The target is a core-binding (CB) domain-containing protein from Actinomycetes, possibly just one domain of it: MVGDEYYPDHLLPVIREQEVRYRRFAELREQVLLEYGYNTARAYWGDLEDVFRWAVERDKDVLALTEKDVKQYIALLRRRKYSHNTIRRHVTTLRKLYDELISRGHRNDNPAKRVIVTSVATKPNAV

The starting binder is a nanobody, numbered sequentially along the chain: QVQLQESGGGLVQAGGSLRLSCAASGNTRYIGVMGWYRQAPGKEREFVAAISSSGSTRYADSVKGRFTISRDNAKNTVYLQMNSLKPEDTAVYYCASYLENYWGQGTQVTVSS

Folding the sequences together gives this model.
């Protein structure tokens, strides 16, 4: 079994519960990150870990998210008060992950492709 | 926490070869993509080569065909074989783990004409 000793300590509990999914995800993430410089790759790495953790918490496979799932995740990022640019980076990183899956023939659609992040403040919700 | 230690730098004449090593220690449970970067005096740090845990590689155009990145996952060590060295390869070479925000002290490579 290729090992638990190659993963960060803070992820070990999640990895033990989701070993097969995390191995597939981590391999795909490495292929995405290989194409970028250090600072960009580290930012994208963090973005992808966050969405993986979110998917696990929701009993979802991060590689099988729907467009609805992606929109739910983006709504969470807005509730966390992330800047517009930070949220756009997360969407860009997700698009790259799913483009890699498409290139490998593992799915035929990109659930993040049509997701738009605007810089305009959202309307206040009516009570 | 991962610590990265570069070694193998030195002074070499143009056309010569050097092999750099980057040993990772500490909490090495996930190292992932490893890369080599270099910085010449007065210049920005630039990408040299990267390798995934499965052995996939990428090279800067300026070193492609002359440099070879490799890794030994059992030893948590990444190597950079540098052949056909040129004076413009003179720089401090840094190893990086994309998981950890570490740049070691680097190792100096000086290529004389």
């Amino acid at each position: 079994m290729v090992g638990d000793e190659y993963y960060p300590d803070h992820l070990l509990p999640v990895i033990r519960e989701q070993e097969v999914r995390y191995r597939r995800f981590a391999e795909l993430r490495e292929q995405v990150l290989l194409e970028y410089g250090y600072n960009t790759a580290r930012a994208y790495w963090g973005d992808l870990e966050d969405v993986f953790r979110w998917a696990v918490e929701r009993d979802k496979d991060v590689l099988a998210l729907t467009e609805k799932d992606v929109k739910q995740y983006i709504a969470l990022l807005r509730r966390r008060k992330y800047s517009h640019n930070t949220i756009r980076r997360h969407v860009t990183t997700l698009r790259k992950l799913y483009d890699e899956l498409i290139s490998r023939g593992h799915r035929n659609d990109n659930p993040a492709k049509r997701v738009i992040v605007t810089s305009v403040a959202t309307k206040p919700n009516a009570v | 926490q991962v610590q990265l230690q570069e070694s193998g730098g030195g002074l070499v004449q143009a056309g010569g070869s050097l092999r750099l090593s980057c040993a990772a220690s500490g909490n090495t449970r996930y190292i992932g993509v490893m890369g080599w970067y270099r910085q010449a005096p007065g210049k920005e740090r630039e990408f040299v080569a990267a390798i995934s845990s499965s052995g996939s590689t990428r090279y800067a155009d300026s070193v492609k065909g002359r440099f070879t990145i490799s890794r030994d996952n059992a030893k948590n060590t990444v190597y950079l074989q540098m052949n056909s060295l040129k004076p413009e390869d003179t720089a401090v070479y840094y190893c990086a783990s994309y998981l950890e925000n570490y740049w070691g002290q680097g190792t100096q490579v000086t290529v004389s004409s």

All structures and outcomes here come from computation, and none is a measurement.

What does R58G do in the binder's CDR2? Predicted affinity drops sharply. Arg58 hydrogen-bonds to the backbone of the target's Leu34 and Tyr36 and lies against Leu34 and Glu35, where a helix gives way to a loop. Such places often expose carbonyl oxygens that suit arginine. Glycine has no side chain to offer them, and the model cannot place the variant reliably.

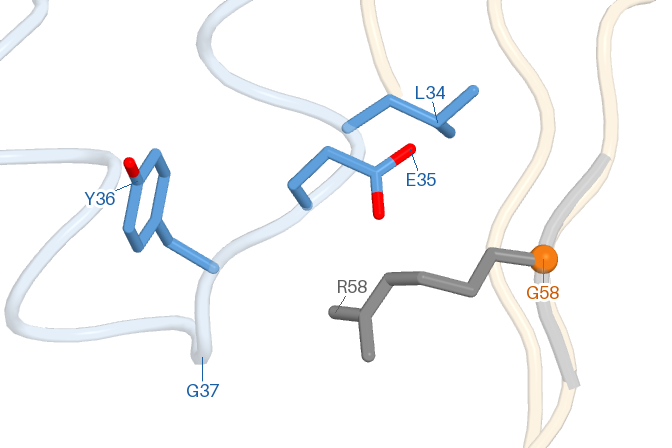
R58G overlaid on the earlier pose near target Leu34, Glu35 and Tyr36, with the old side chain in gray, the new in orange and the target in blue. Each close-up shows one of several predicted models, with close polar atoms joined by dashes; the text goes by what most predictions agree on, which may be fewer bonds.

How does Y98W fare in CDR3? The calculation disfavors it. Tryptophan keeps the tyrosine's contacts with the target's Tyr38, Ala41 and Arg42 and also reaches Leu34. Elsewhere, though, binder Tyr37 loses its hydrogen bond to the backbone of target Tyr38, and binder Ala96 loses touch with the same residue. The larger ring may push its neighbors out of position.

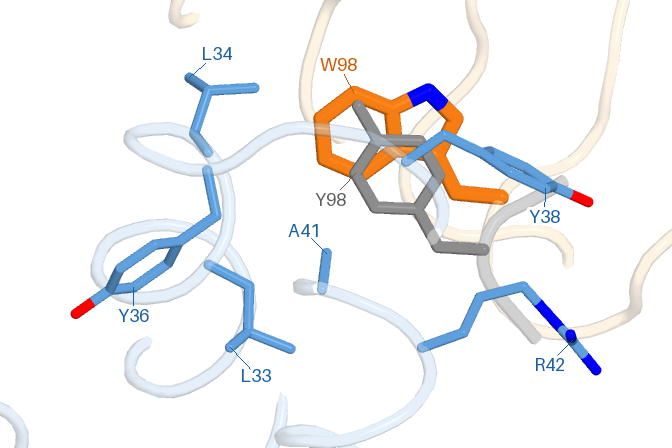
Y98W with the target's Leu34, Tyr38, Ala41 and Arg42.

What about V33R in CDR1 together with L99Q in CDR3? This candidate is predicted to bind far worse. Binder Val33 rests against target Glu30, while binder Leu99 meets Trp45 and bonds to Arg42 through its backbone. Both hydrophobic side chains become polar, and no dependable pose emerges. Either change could be responsible, but an arginine near a glutamate is evidently no guarantee of a gain.

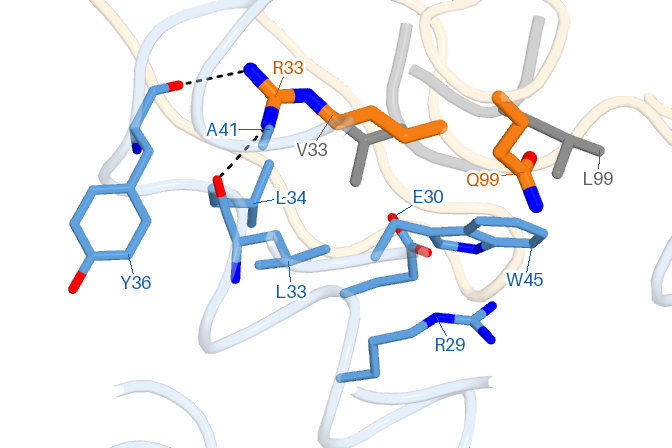
V33R and L99Q, with target residues including Glu30, Leu33 and Trp45.

Does S53N, in CDR2, make a difference? Computed binding goes down. Binder Ser53 hydrogen-bonds to target Glu30 through both its backbone and its side chain. Asparagine can donate hydrogen bonds too, but its amide reaches farther than a hydroxyl and may not fit the same geometry. The variant's pose is too uncertain to check this.

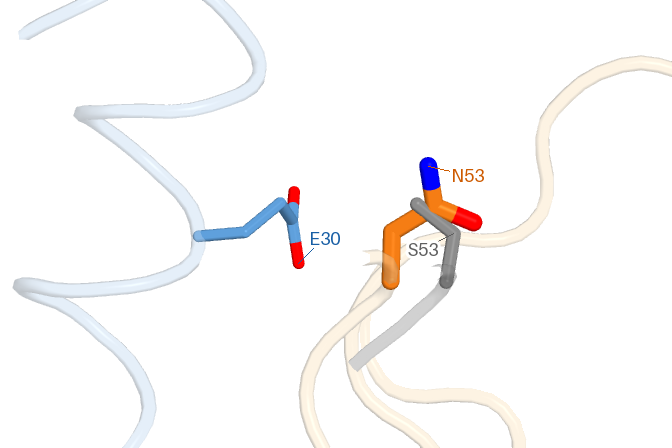
S53N beside the target's Glu30.

What happens with S56L, farther along CDR2? Predicted affinity is about the same. The serine's hydrogen bond to target Gln31 gives way to a packing contact between leucine and that same residue, apparently an even trade. The starting design remains the parent sequence.

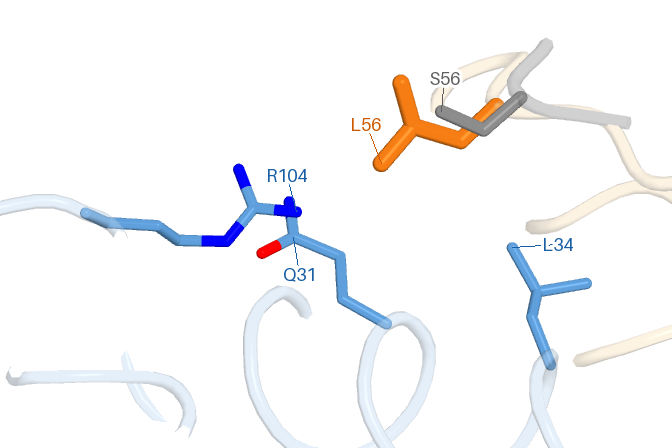
S56L with the target's Gln31, Leu34 and Arg104.

And S52Q, in the same loop? The calculation strongly disfavors it. Binder Ser52 sits against Glu30 on the target helix, and with glutamine in its place the model finds no convincing arrangement of the complex. A plausible reading is that the loop lies too close to the helix to accommodate a long side chain.

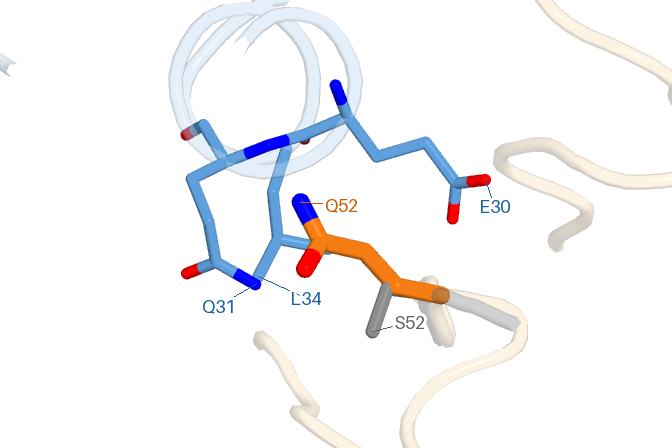
S52Q overlaid on the earlier pose, near target Glu30, Gln31 and Leu34.

How does S52T compare? Predicted affinity increases. Threonine keeps the contact with target Glu30 and adds one with Leu34, a turn along the helix. It differs from serine by only a methyl group, which seems enough to reach a hydrophobic neighbor without crowding the site. S52T enters the parent sequence.

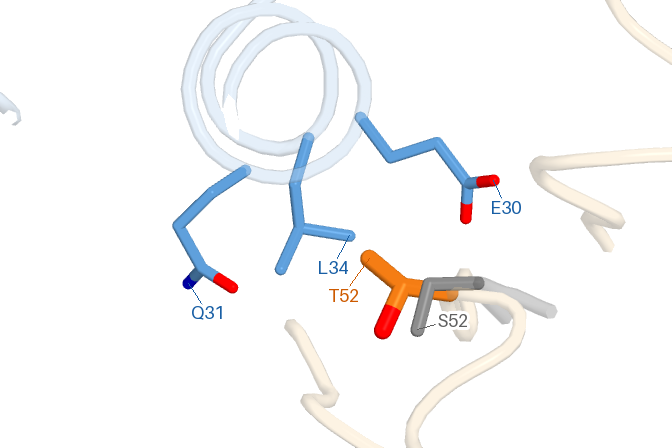
S52T with the target's Glu30, Gln31 and Leu34.

What comes of pairing V33I with L99I? Computed binding goes up, and both changes are carried forward. Binder Ile33 still touches target Glu30 and now extends to the target's Leu33. Binder Ile99 does what leucine did, lying against Trp45 and bonding to Arg42 through its backbone. The added hydrophobic contact points toward binder position 33, although this candidate alone cannot separate the two changes.

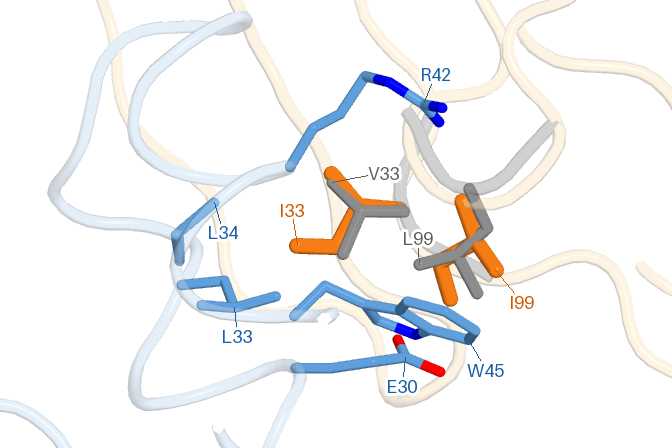
V33I and L99I with the target's Glu30, Leu33, Leu34, Arg42 and Trp45.

What if Y98W is combined with E100N in CDR3? Computed binding is essentially unchanged, and neither change is kept. Tryptophan again adds a contact with target Leu34, and binder Tyr37 again loses its bond to the target's Tyr38 backbone. This time binder Ile33 also reaches Leu34. Binder Glu100 only grazes Arg42 in the parent sequence, and asparagine makes no lasting contact. The gains and losses may simply cancel.

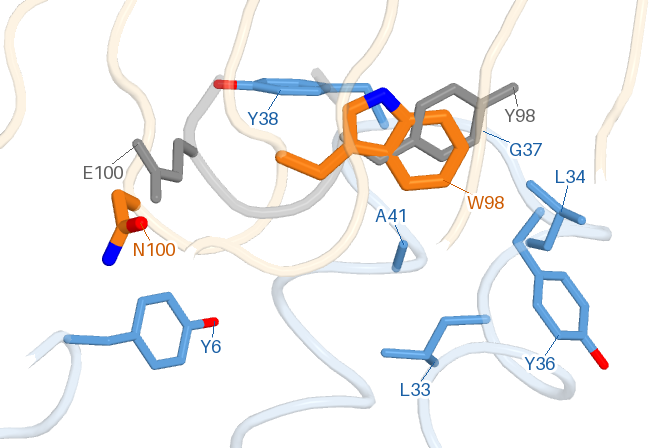
Y98W and E100N, with target residues including Leu34, Tyr38 and Ala41.

How do two lysines, T52K in CDR2 and Y102K in CDR3, perform? They are expected to hurt badly, and the complex loses any well-defined pose. Binder Thr52 fits against target Glu30 and Leu34, whereas binder Tyr102 only brushes Tyr38. The result with glutamine makes a long side chain at position 52 the likelier culprit, though Y102K may contribute.

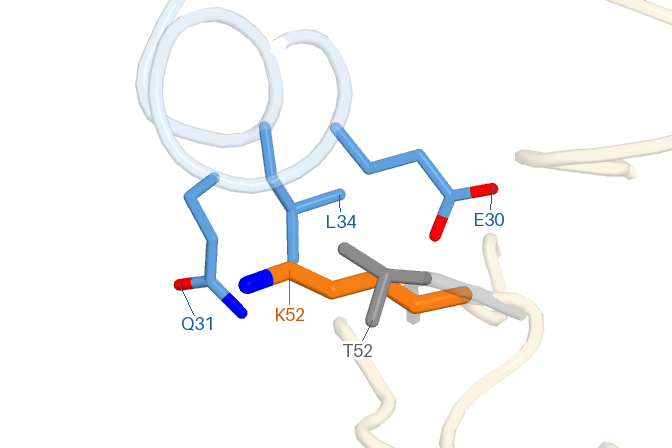
T52K with the target's Glu30, Gln31 and Leu34.

What is the effect of S53I with S56V, both in CDR2? Predicted affinity decreases steeply. Binder Ile53 touches target Tyr6 and Glu30 and keeps the backbone hydrogen bond to Glu30, but it has no hydroxyl for the side-chain bond. Binder Val56 gives up the bond to Gln31 and contacts Leu34 instead. Since leucine was tolerated at position 56, the missing hydroxyl at 53 is a reasonable suspect, but neither change is tested alone.

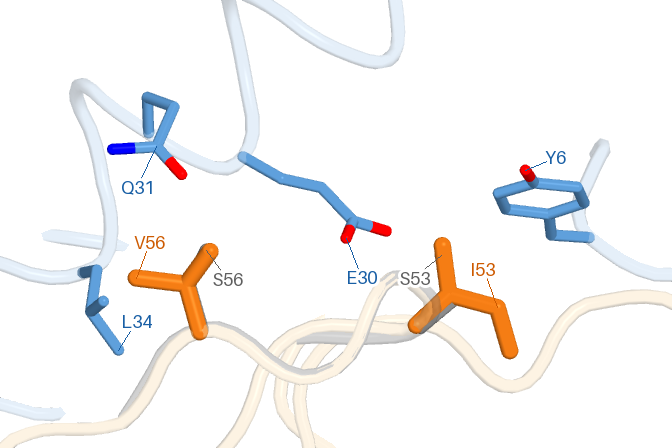
S53I and S56V, with the old binder overlaid on the new pose, near target Tyr6, Glu30, Gln31 and Leu34.

Where do I33A and T52N take the design? Computed binding falls a long way, with no trustworthy pose. In the parent sequence, these binder residues together cover the target's Glu30, Leu33 and Leu34. Alanine is probably too short to reach target Leu33, and asparagine puts a polar amide where threonine offered a methyl group. Either or both could undo the fit.

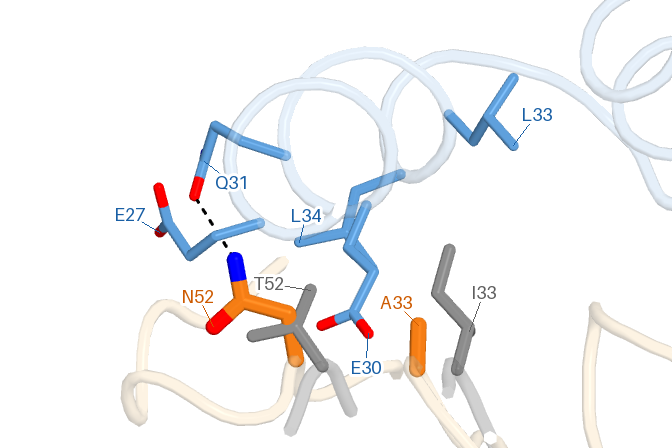
I33A and T52N, with target residues including Glu30, Leu33 and Leu34.

What about Y30N in CDR1 alongside S53T in CDR2? The calculation favors this candidate, and both changes join the parent sequence. Binder Thr53 preserves serine's backbone and side-chain hydrogen bonds to target Glu30. Binder position 30 has no persistent contact as either tyrosine or asparagine. The contacts therefore do not explain the gain, and neither change can be credited alone.

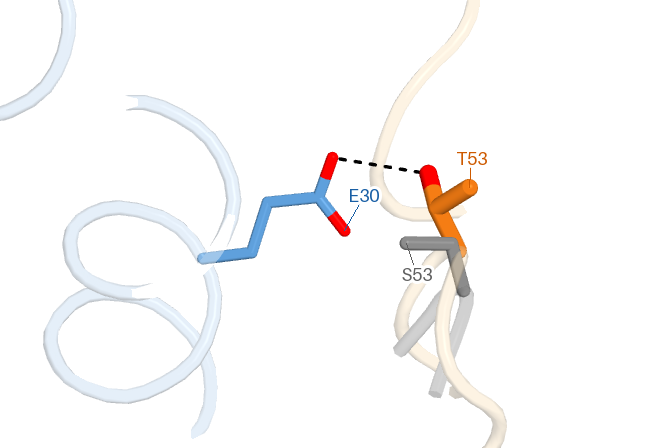
S53T beside the target's Glu30.

How does the binder respond to G32N in CDR1 plus S56Y in CDR2? It is predicted to bind worse. Binder Asn32 makes fuller contact with target Glu30 than glycine did, and Tyr56 leans against Gln31 where serine formed a hydrogen bond. Leucine made a similar trade at no apparent cost, so the ring's bulk or the loss of glycine's flexibility may matter more than the lost bond.

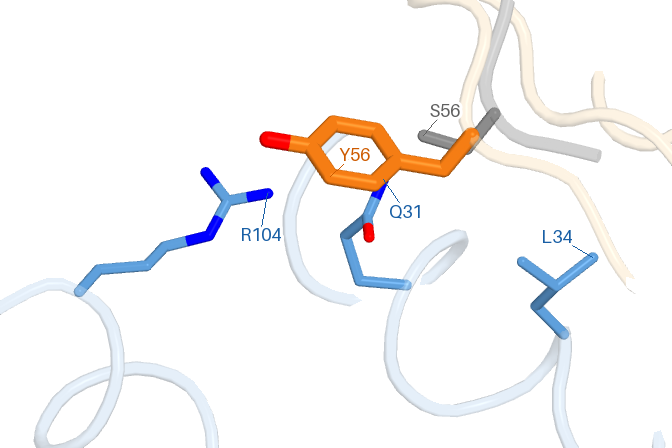
S56Y with the target's Gln31, Leu34 and Arg104.

What does I33V, restoring the original CDR1 residue, do? Predicted affinity decreases. Valine still meets target Glu30 but no longer reaches the target's Leu33. This isolates one half of the earlier V33I and L99I pair, and suggests that isoleucine's extra carbon earns its place through hydrophobic contact. The binder keeps Ile33.

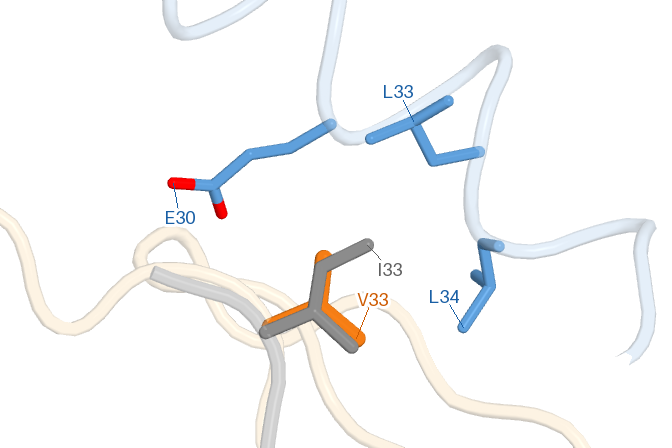
I33V with the target's Glu30, Leu33 and Leu34.

How does R58P fare in CDR2? The calculation disfavors it heavily, and the pose becomes unreliable. Proline cannot supply arginine's hydrogen bonds to the backbone of target Leu34 and Tyr36, nor its long contact surface along Leu34 and Glu35. It may also distort the binder's backbone, but the similar result with glycine suggests that losing arginine is reason enough.

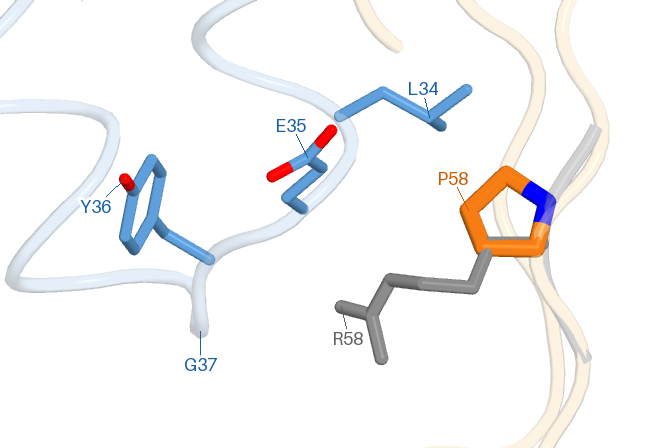
R58P overlaid on the earlier pose, near target Leu34, Glu35, Tyr36 and Gly37.

What follows from N101Y in CDR3? This change is expected to hurt. Binder Asn101 hydrogen-bonds to target Tyr38 and sits against Arg42. Tyrosine retains the Arg42 contact but loses the bond, probably because its hydroxyl lies much farther from the backbone than the compact amide does.

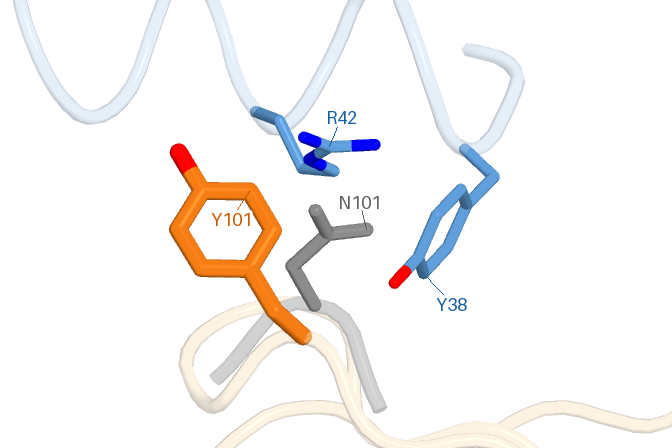
N101Y with the target's Tyr38 and Arg42.

And I33T in CDR1? Computed binding goes down. Threonine forms backbone and side-chain hydrogen bonds to target Glu30, but gives up isoleucine's contact with the target's Leu33. As with valine, the shorter side chain is disfavored, and the new polar bonds apparently do not make up for the lost hydrophobic packing.

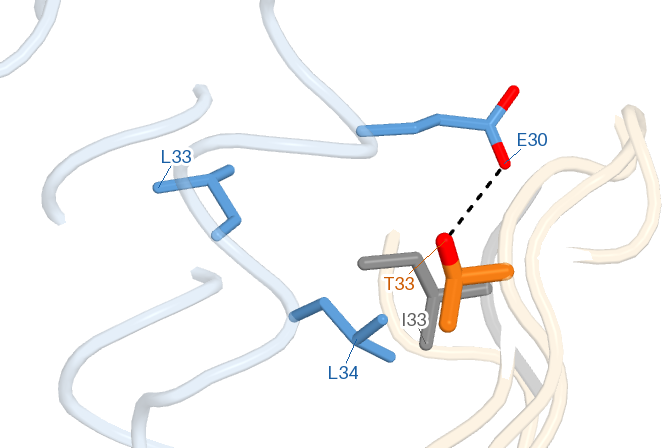
I33T with the target's Glu30, Leu33 and Leu34.

What do T52R in CDR2 and S97E in CDR3 do together? The candidate is predicted to bind much worse, and the model cannot settle on a pose. Arginine replaces the compact threonine that meets target Glu30 and Leu34, while glutamate adds a charge where binder Ser97 only skims Tyr38. The outcome fits the pattern of long side chains at position 52, though S97E may share the blame.

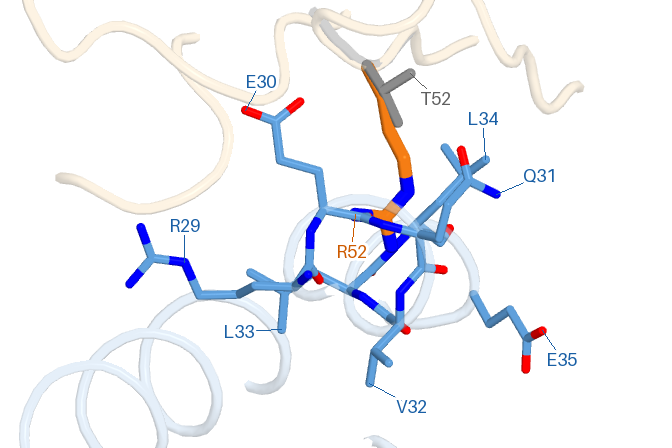
T52R overlaid on the earlier pose, near target residues including Glu30, Gln31 and Leu34.

The best design overall carries Y30N, V33I, S52T, S53T and L99I. It is predicted to bind far better than the starting nanobody, with a confidently modelled interface: QVQLQESGGGLVQAGGSLRLSCAASGNTRNIGIMGWYRQAPGKEREFVAAITTSGSTRYADSVKGRFTISRDNAKNTVYLQMNSLKPEDTAVYYCASYIENYWGQGTQVTVSS

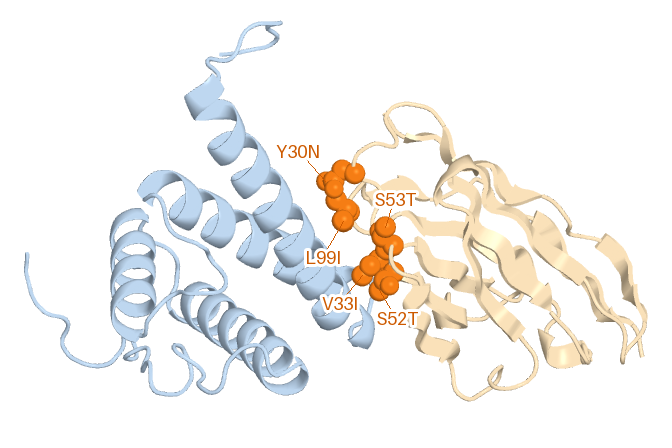
The final complex, with the target in pale blue, the binder in pale orange and the side chains that differ from the start as orange spheres.

Against the target helix running from Glu30 to Glu35, the predictions favor small, closely fitted side chains. Isoleucine at binder position 33 reaches the target's Leu33, threonine at 52 reaches Leu34, and a hydroxyl-bearing residue at 53 hydrogen-bonds to Glu30. Binder position 56 is more forgiving, accepting serine or leucine beside Gln31. Where the helix ends, the calculation strongly favors keeping the binder's Arg58 to bond with the target backbone.

Around the target's Tyr38, the modelled interface rests on binder Tyr37, Ala96, Tyr98, Asn101 and Trp103, a mix of ring packing and hydrogen bonds. Tyr98 and Asn101 also meet target Arg42, and a branched hydrophobic residue at binder position 99 covers Trp45. Larger rings at 98 or 101 cost a hydrogen bond to Tyr38 and bring no predicted gain.

The predictions argue against shortening binder Ile33, replacing Arg58 with glycine or proline, dropping the hydroxyl at 53, or putting long side chains at 52. Every candidate that places arginine or lysine near the target's Glu30 is strongly disfavored, although each also carries a second change. What the calculation rewards here is modest, often a single extra carbon that extends the packing while leaving the key hydrogen bonds in place.